Substitution by substitution: a nanobody and a glycogen-binding domain

The target is an AMP-activated protein kinase glycogen-binding domain-containing protein from Verrucomicrobiota.

Target sequence: MKWNRLRRKNMKTKGEKVYTSFELKAPSAEEVMVCGDFTEWESKARRLRRLKSGLWKATLKLPRGDHQYRFKVDGMWLNDPSCSGQIDNGLGGLNSIVTVE

Starting nanobody, numbered sequentially: QVQLVESGGGLVQPGGSLRLSCVDSRSISSIYQMNWYRQAPGKERELVAALGANGGTEYADSVKGRFTISRDNAKNTVYLQMRDLKPEDTAVYYCNLFDYDAGKPSPWGQGTQVTVSS

The two are predicted to dock like this:
Amino acid sequence: MKWNRLRRKNMKTKGEKVYTSFELKAPSAEEVMVCGDFTEWESKARRLRRLKSGLWKATLKLPRGDHQYRFKVDGMWLNDPSCSGQIDNGLGGLNSIVTVE
Amino acid sequence: QVQLVESGGGLVQPGGSLRLSCVDSRSISSIYQMNWYRQAPGKERELVAALGANGGTEYADSVKGRFTISRDNAKNTVYLQMRDLKPEDTAVYYCNLFDYDAGKPSPWGQGTQVTVSS
Repeated sequence: MKWNRLRRKNMKTKGEKVYTSFELKAPSAEEVMVCGDFTEWESKARRLRRLKSGLWKATLKLPRGDHQYRFKVDGMWLNDPSCSGQIDNGLGGLNSIVTVE
Repeated sequence: QVQLVESGGGLVQPGGSLRLSCVDSRSISSIYQMNWYRQAPGKERELVAALGANGGTEYADSVKGRFTISRDNAKNTVYLQMRDLKPEDTAVYYCNLFDYDAGKPSPWGQGTQVTVSS
């Protein structure tokens, strides 16, 4: 069964890349970037695209596991407001954490 | 339209203390996060401290344990209490905030100069 083989290969391997969305509501901002361990922080920061709704969005393929990140909105560093309370655990200082499963 | 004014800087000896103030002229009720930054001559502006809507705080490693960010809602003021100041803390300090209604960060103010004598 092709279906089952593909699902099994994708589910368990550490380091497999999975589509991960980053979103921020900032309807009046001019530029939103996401920076994280997966962008080498500021070095390869990724620009989000502004949708008509004022929501900014990017989708990246990331390895499974925990990743630290933050937004940069018109020069302001901003924790992800949609992130669960993991940032209050102090992991990565001023960084949000996404778990890619 | 938010306008933030920084104050409280000055000249201080190493080991001294200062409290910076950031006054919100508009009395904003929808603030998500407030930040303090600093910029030394010839360097990029760096994040120093953050205060979230849930009351959570985070600090740059270089100031952790010495600086405290706090807010007085009655005065619409955010403070940065700085203790055990070092020459490396010499910079212009800026605050800004992100509020949900504005949908963007506040503009940068003029900042307040902190100078720690060597």

All structures here are computed, and the effects on binding are estimates that no experiment has tested.

The first mutant changes the binder's Gly56 to Thr and Glu58 to Ser. Gly56 has no steady contact, while Glu58 rests on the target's Gly93 and Leu94 and hydrogen-bonds to the Leu94 backbone. How would it fare against the running best, for now the starting design?

Prediction: Likely on par, so neither substitution is kept. Thr56 reaches Leu94, and Ser58 bonds to the backbone of the target's Gly92 and Gly93, apparently an even trade.

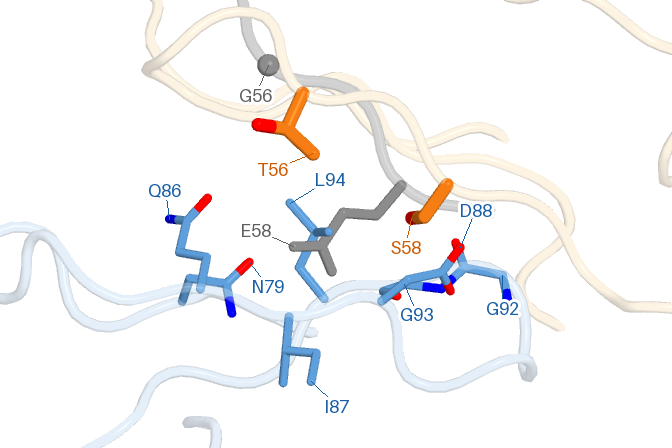
Gly56 to Thr and Glu58 to Ser near Gly92, Gly93 and Leu94, with old side chains gray, new ones orange and target residues blue. Here and below, any dashes link polar atoms that lie close in one sampled model; the description keeps to bonds found in a majority of the models.

Next come Asn35 to His, Leu97 to Asn and Ala102 to Asn. On the target, Asn35 touches Met76 and bonds to the Trp77 backbone, Leu97 grazes Met76, and Ala102's backbone bonds to Ser28. Which binds more tightly, mutant or running best?

Prediction: The running best, by far. The mutant has no reliable modeled placement, and the blame cannot be divided among its substitutions.

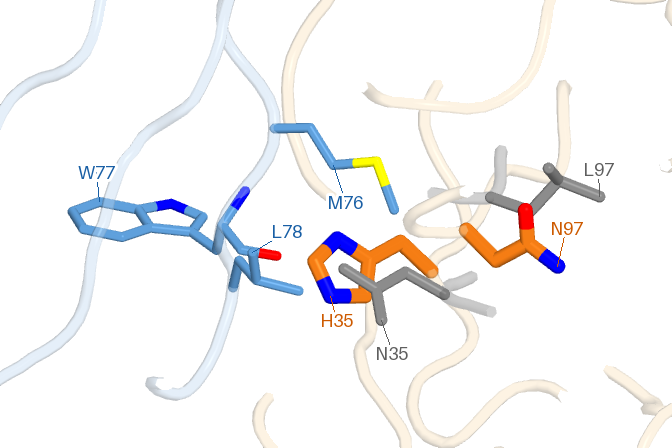
Asn35 to His and Leu97 to Asn beside the target's Met76, Trp77 and Leu78.

Is Glu58 to Ile, at the contact with the target's Gly93 and Leu94, deleterious?

Prediction: Yes, severely, and the binding geometry becomes uncertain. Unlike Glu or Ser, Ile is entirely nonpolar, which may suit this loop's exposed backbone poorly.

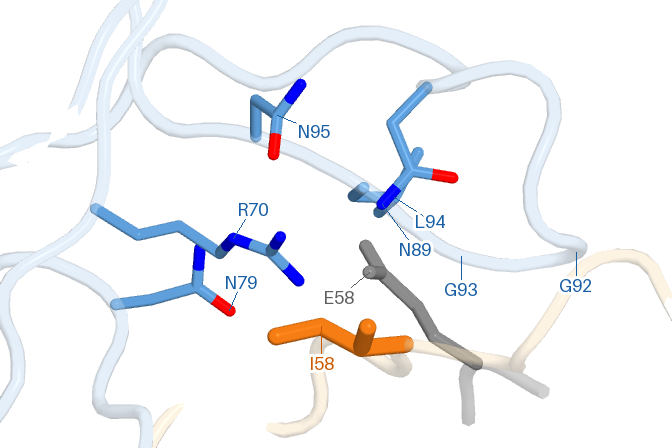
Glu58 to Ile near the target's Gly92, Gly93 and Leu94.

The binder's Phe98 lies against the target's Ala26, Met76 and Leu78. In which direction does Phe98 to Ile push binding?

Prediction: Steeply downward, with no dependable model of the complex. Ile is hydrophobic too, but its short, branched shape probably cannot cover the same patch as a flat ring.

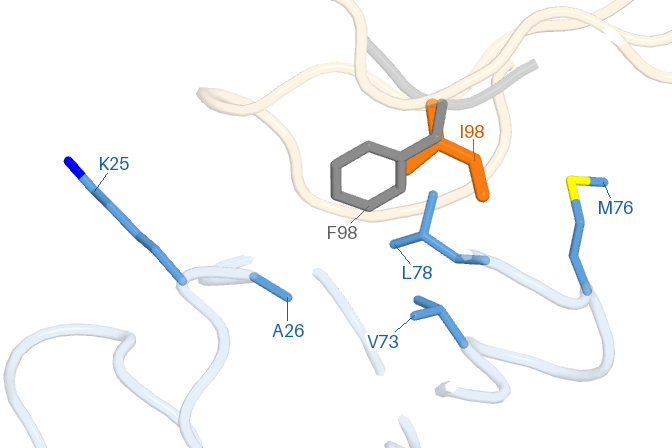
Phe98 to Ile among the target's Ala26, Met76 and Leu78.

The binder's Tyr100 brushes the target's Pro81, and Pro105 sits on its Val73, Asp74 and Met76. Would Tyr100 to Met with Pro105 to Ile bind better or worse than the running best?

Prediction: Much worse, with no trustworthy placement. Losing proline could loosen CDR3, the third binding loop, though Met100 may contribute.

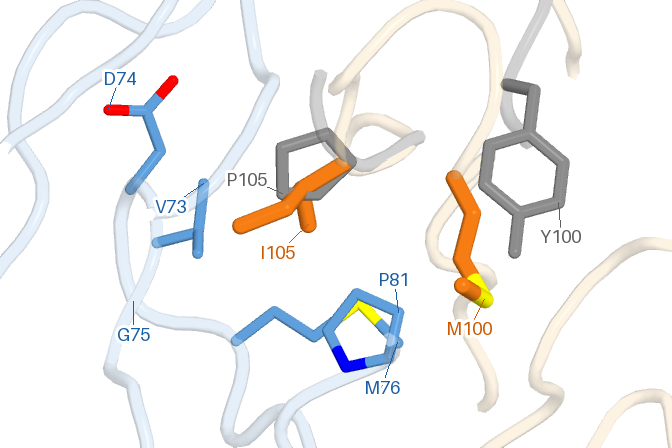
Tyr100 to Met and Pro105 to Ile, overlaid on the earlier pose near the target's Val73, Met76 and Pro81.

Would Pro105 to Leu alone, at that same Val73, Asp74 and Met76 patch, tighten or loosen the grip?

Prediction: Loosen it greatly, leaving the pose unresolved. This isolates position 105 and suggests that proline's compact, rigid ring matters more than hydrophobic bulk.

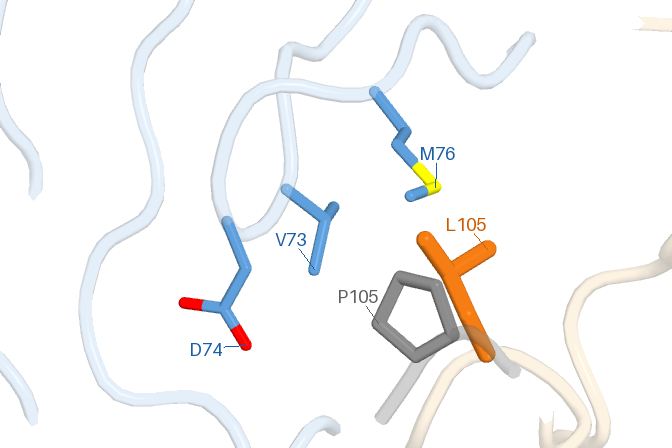
Pro105 to Leu by the target's Val73, Asp74 and Met76.

Asn35 meets the target's Met76 and Trp77, and Ala50 skims its Leu94. Were the binder to carry Asn35 to Ile and Ala50 to Ile, how would it fare?

Prediction: Likely far worse than the running best, with no convincing fit. The branched side chains may crowd the interface, and Ile35 cannot make Asn's hydrogen bond.

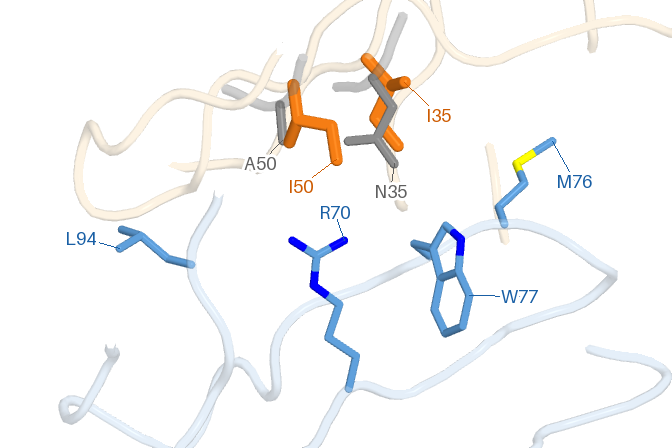
Asn35 to Ile and Ala50 to Ile near the target's Met76, Trp77 and Leu94.

The binder's Gly103 bonds backbone to backbone with the target's Ser28 and Ala29. Which binds more tightly, Gly103 to Leu or the running best?

Prediction: The running best, by a wide margin. The mutant finds no clear pose, perhaps because so close an approach needs glycine's small size or flexibility.

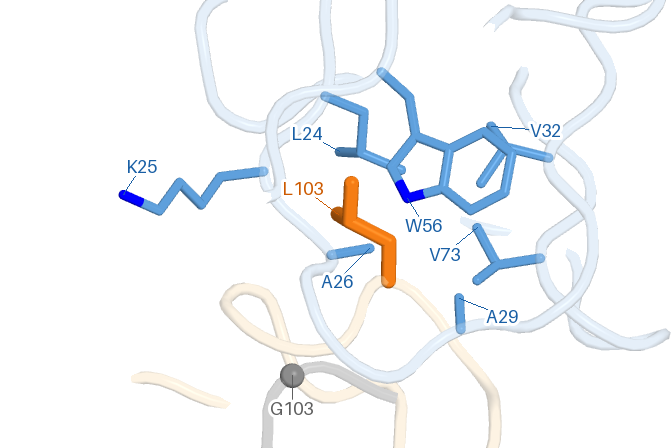
Gly103 to Leu, overlaid on the earlier pose near the target's Ala26 and Ala29.

Asn96 contacts the target's Met76, Leu97 only grazes it, and Gly103 holds its Ser28 and Ala29. Is combining Asn96 to Glu, Leu97 to Gln and Gly103 to Arg deleterious?

Prediction: Yes, strongly, and the contacts cannot be read reliably. Losing the glycine may suffice, though a charge beside Met76 could also hurt.

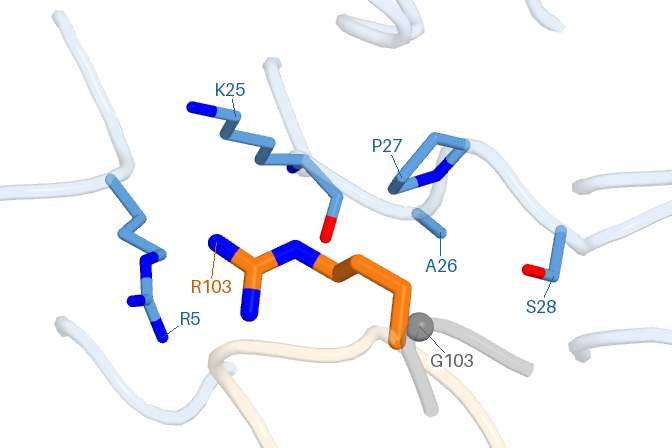
Gly103 to Arg near the target's Ala26, Pro27 and Ser28.

Another mutant combines Leu97 to Tyr, Phe98 to Tyr and Gly103 to Arg, replacing residues that meet the target's Met76, Leu78 and Ala26 to Ala29 loop. Which way does binding move?

Prediction: Far downward, without a settled pose. Since Gly103 is replaced again, this says little about either tyrosine.

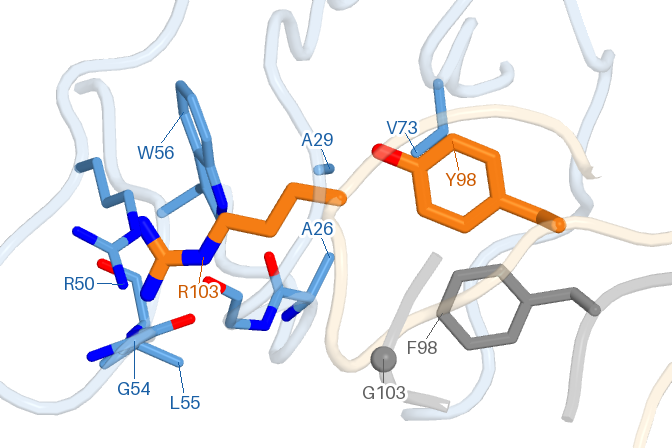
Phe98 to Tyr and Gly103 to Arg, overlaid on the earlier pose near the target's Ala26, Ala29 and Val73.

Now take Gly52 to Tyr, Gly56 to Ser and Glu58 to Ser. Neither glycine has a steady contact, while Glu58 engages the target's Gly93 and Leu94. Would this bind better or worse?

Prediction: Better, and it becomes the running best. Tyr52 leans on and hydrogen-bonds to the target's Asn79, which the binder's Gln33 also gains a bond to. Ser56 grazes the target's Ile87, and Ser58 stays on Leu94. Tyrosine's reach plausibly helps, but it is not tested alone.

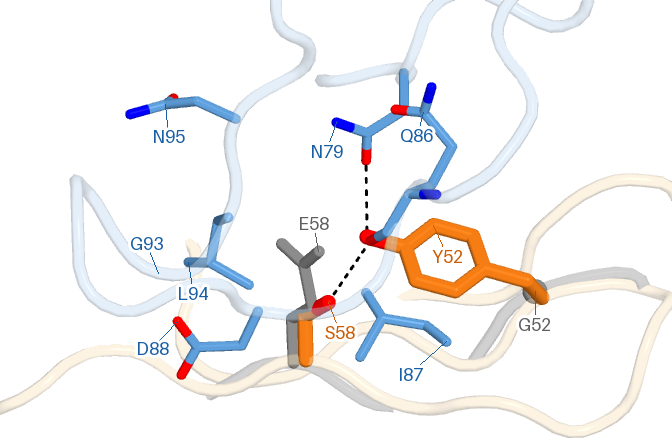
Gly52 to Tyr and Glu58 to Ser near the target's Asn79, Ile87 and Leu94.

Gln33 now spans the target's Met76, Leu78 and Asn79, with Ser56 near its Ile87 and Ser58 on its Leu94. Would Gln33 to Asn, Ser56 to Tyr and Ser58 to Asn tighten or loosen the grip?

Prediction: Loosen it sharply, leaving the pose in doubt. Asn33 may be too short, although either other substitution could be responsible.

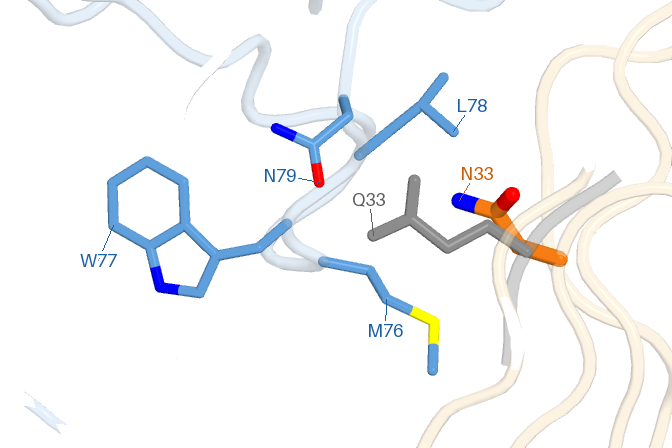
Gln33 to Asn beside the target's Met76, Leu78 and Asn79.

The binder's Tyr59 makes only glancing contact with the target's Leu94. How would Tyr59 to Arg fare?

Prediction: Likely far better, making it the running best. Arg59 only brushes the target's Asp88, Gly90 and Gly92. Elsewhere, the binder's Tyr32 gains a bond to Asn79, Gln33 trades its Met76 and Asn79 contacts for a bond to the Trp77 backbone, and Leu47 meets Gly92. Attraction to Asp88 or a shifted fit may help, but Arg59's light contacts do not explain so large a gain.

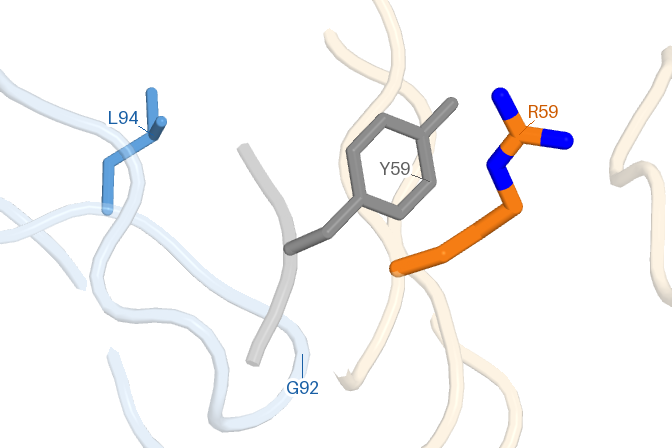
Tyr59 to Arg near the target's Gly92 and Leu94.

Tyr52 now rests on the target's Leu94, and Arg59 hovers by its Asp88, Gly90 and Gly92. Which binds more tightly, Tyr52 to Arg with Arg59 to Lys, or the running best?

Prediction: The running best, by a long way. Arg52 bonds to the target's Asn79 and Lys59 skims its Gly93 and Leu94, but the binder's Tyr32, Tyr37 and Leu47 lose their respective contacts with Asn79, Met76 and Gly92. The new bond apparently cannot offset those losses.

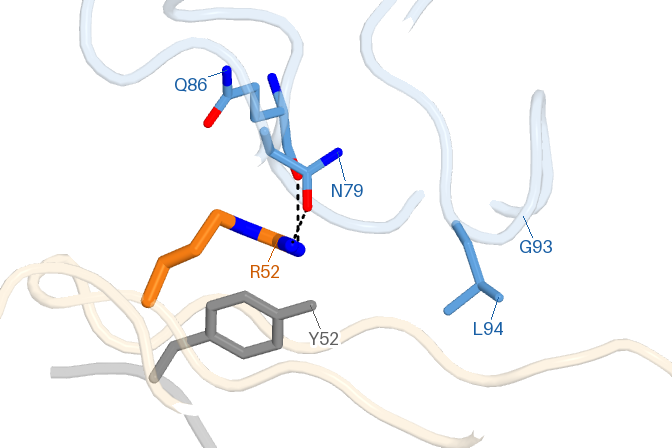
Tyr52 to Arg near the target's Asn79 and Leu94.

Asn35 now just grazes the target's Met76, while Ser58 touches its Gly93 and bonds to the Gly92 backbone. Is Asn35 to Ser with Ser58 to Thr deleterious?

Prediction: No, it is advantageous, and becomes the running best. Thr58 keeps those contacts and adds the target's Asp88 and Leu94. Ser35 still grazes Met76, which the binder's Gln33 regains. Threonine's extra methyl probably improves packing, though Ser35 may share the credit.

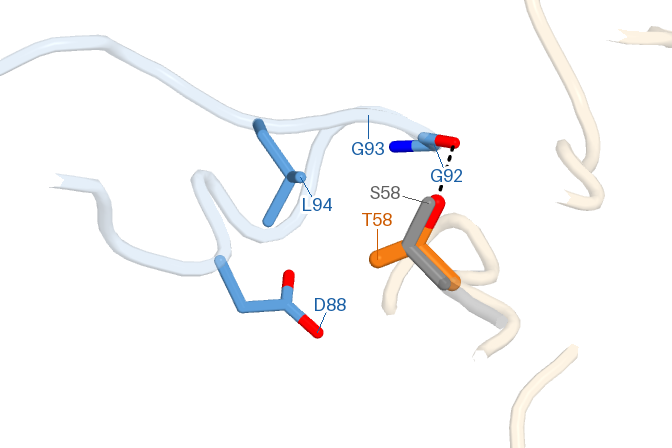
Ser58 to Thr among the target's Asp88, Gly92, Gly93 and Leu94.

The binder's Tyr100 still only brushes the target's Pro81. In which direction does Tyr100 to Trp push binding?

Prediction: It stays about level, so Tyr100 remains. The larger ring sits more fully on Pro81, but that contact seems to add little.

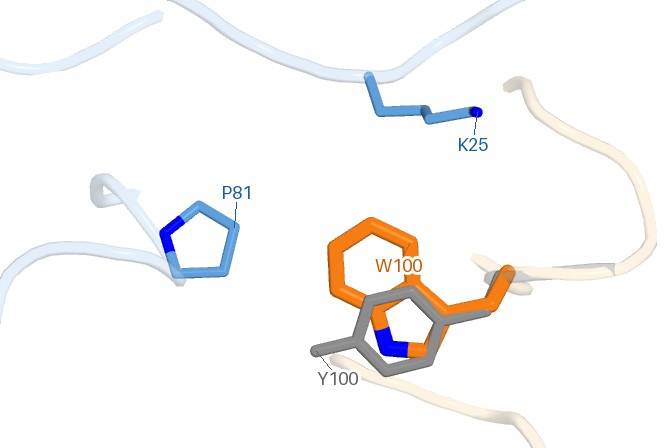
Tyr100 to Trp near the target's Lys25 and Pro81.

On the target, Gln33 engages Met76, Trp77 and Leu78, Phe98 covers Ala26, Met76 and Leu78, and Lys104 lies on Ser28 and Ala29. Would Gln33 to Asp, Phe98 to Tyr and Lys104 to Arg bind better or worse?

Prediction: Much worse, with no credible placement. A new charge and hydroxyl may be unwelcome on this hydrophobic patch, but no substitution is isolated.

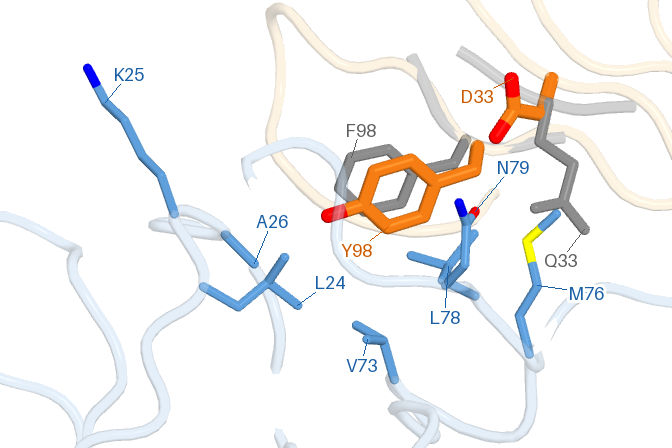
Gln33 to Asp and Phe98 to Tyr, overlaid on the earlier pose near the target's Ala26, Met76 and Leu78.

The overall best carries Asn35 to Ser, Gly52 to Tyr, Gly56 to Ser, Glu58 to Thr and Tyr59 to Arg. It has a confidently modeled interface and is predicted to bind far better than the start.

Its sequence: QVQLVESGGGLVQPGGSLRLSCVDSRSISSIYQMSWYRQAPGKERELVAALYANGSTTRADSVKGRFTISRDNAKNTVYLQMRDLKPEDTAVYYCNLFDYDAGKPSPWGQGTQVTVSS

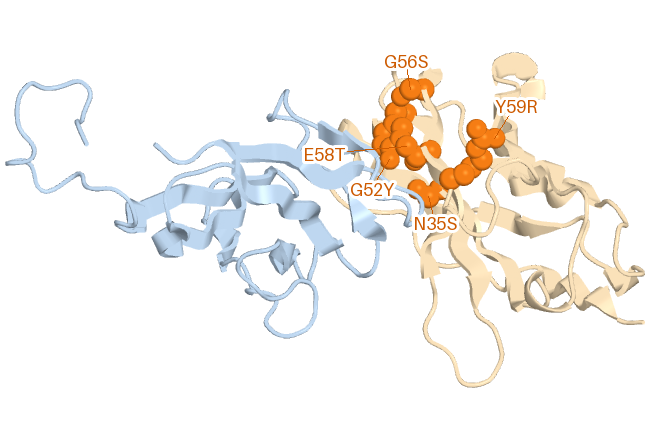
The final complex, with the target pale blue, the binder pale orange and changed side chains as orange spheres.

The predictions favor a binder that surrounds the target's Met76 to Leu78 strand, with Phe98's ring on the hydrophobic patch and Gln33 and Tyr37 hydrogen-bonding to the Trp77 backbone. They favor aromatic Tyr32 over the target's Leu78, Asn79 and Pro81, a glycine at binder position 103 against Ser28 and Ala29, and a proline at 105 against Val73, Asp74 and Met76.

Along the target's Asp88 to Leu94 stretch, the predictions favor Tyr52, a small hydroxyl-bearing residue such as Thr at 58, and Arg59. They disfavor Ile at 58 or 98 and Leu at 103 or 105. Larger residues at 35 and shorter ones at 33 also look risky, though both appear only alongside other substitutions.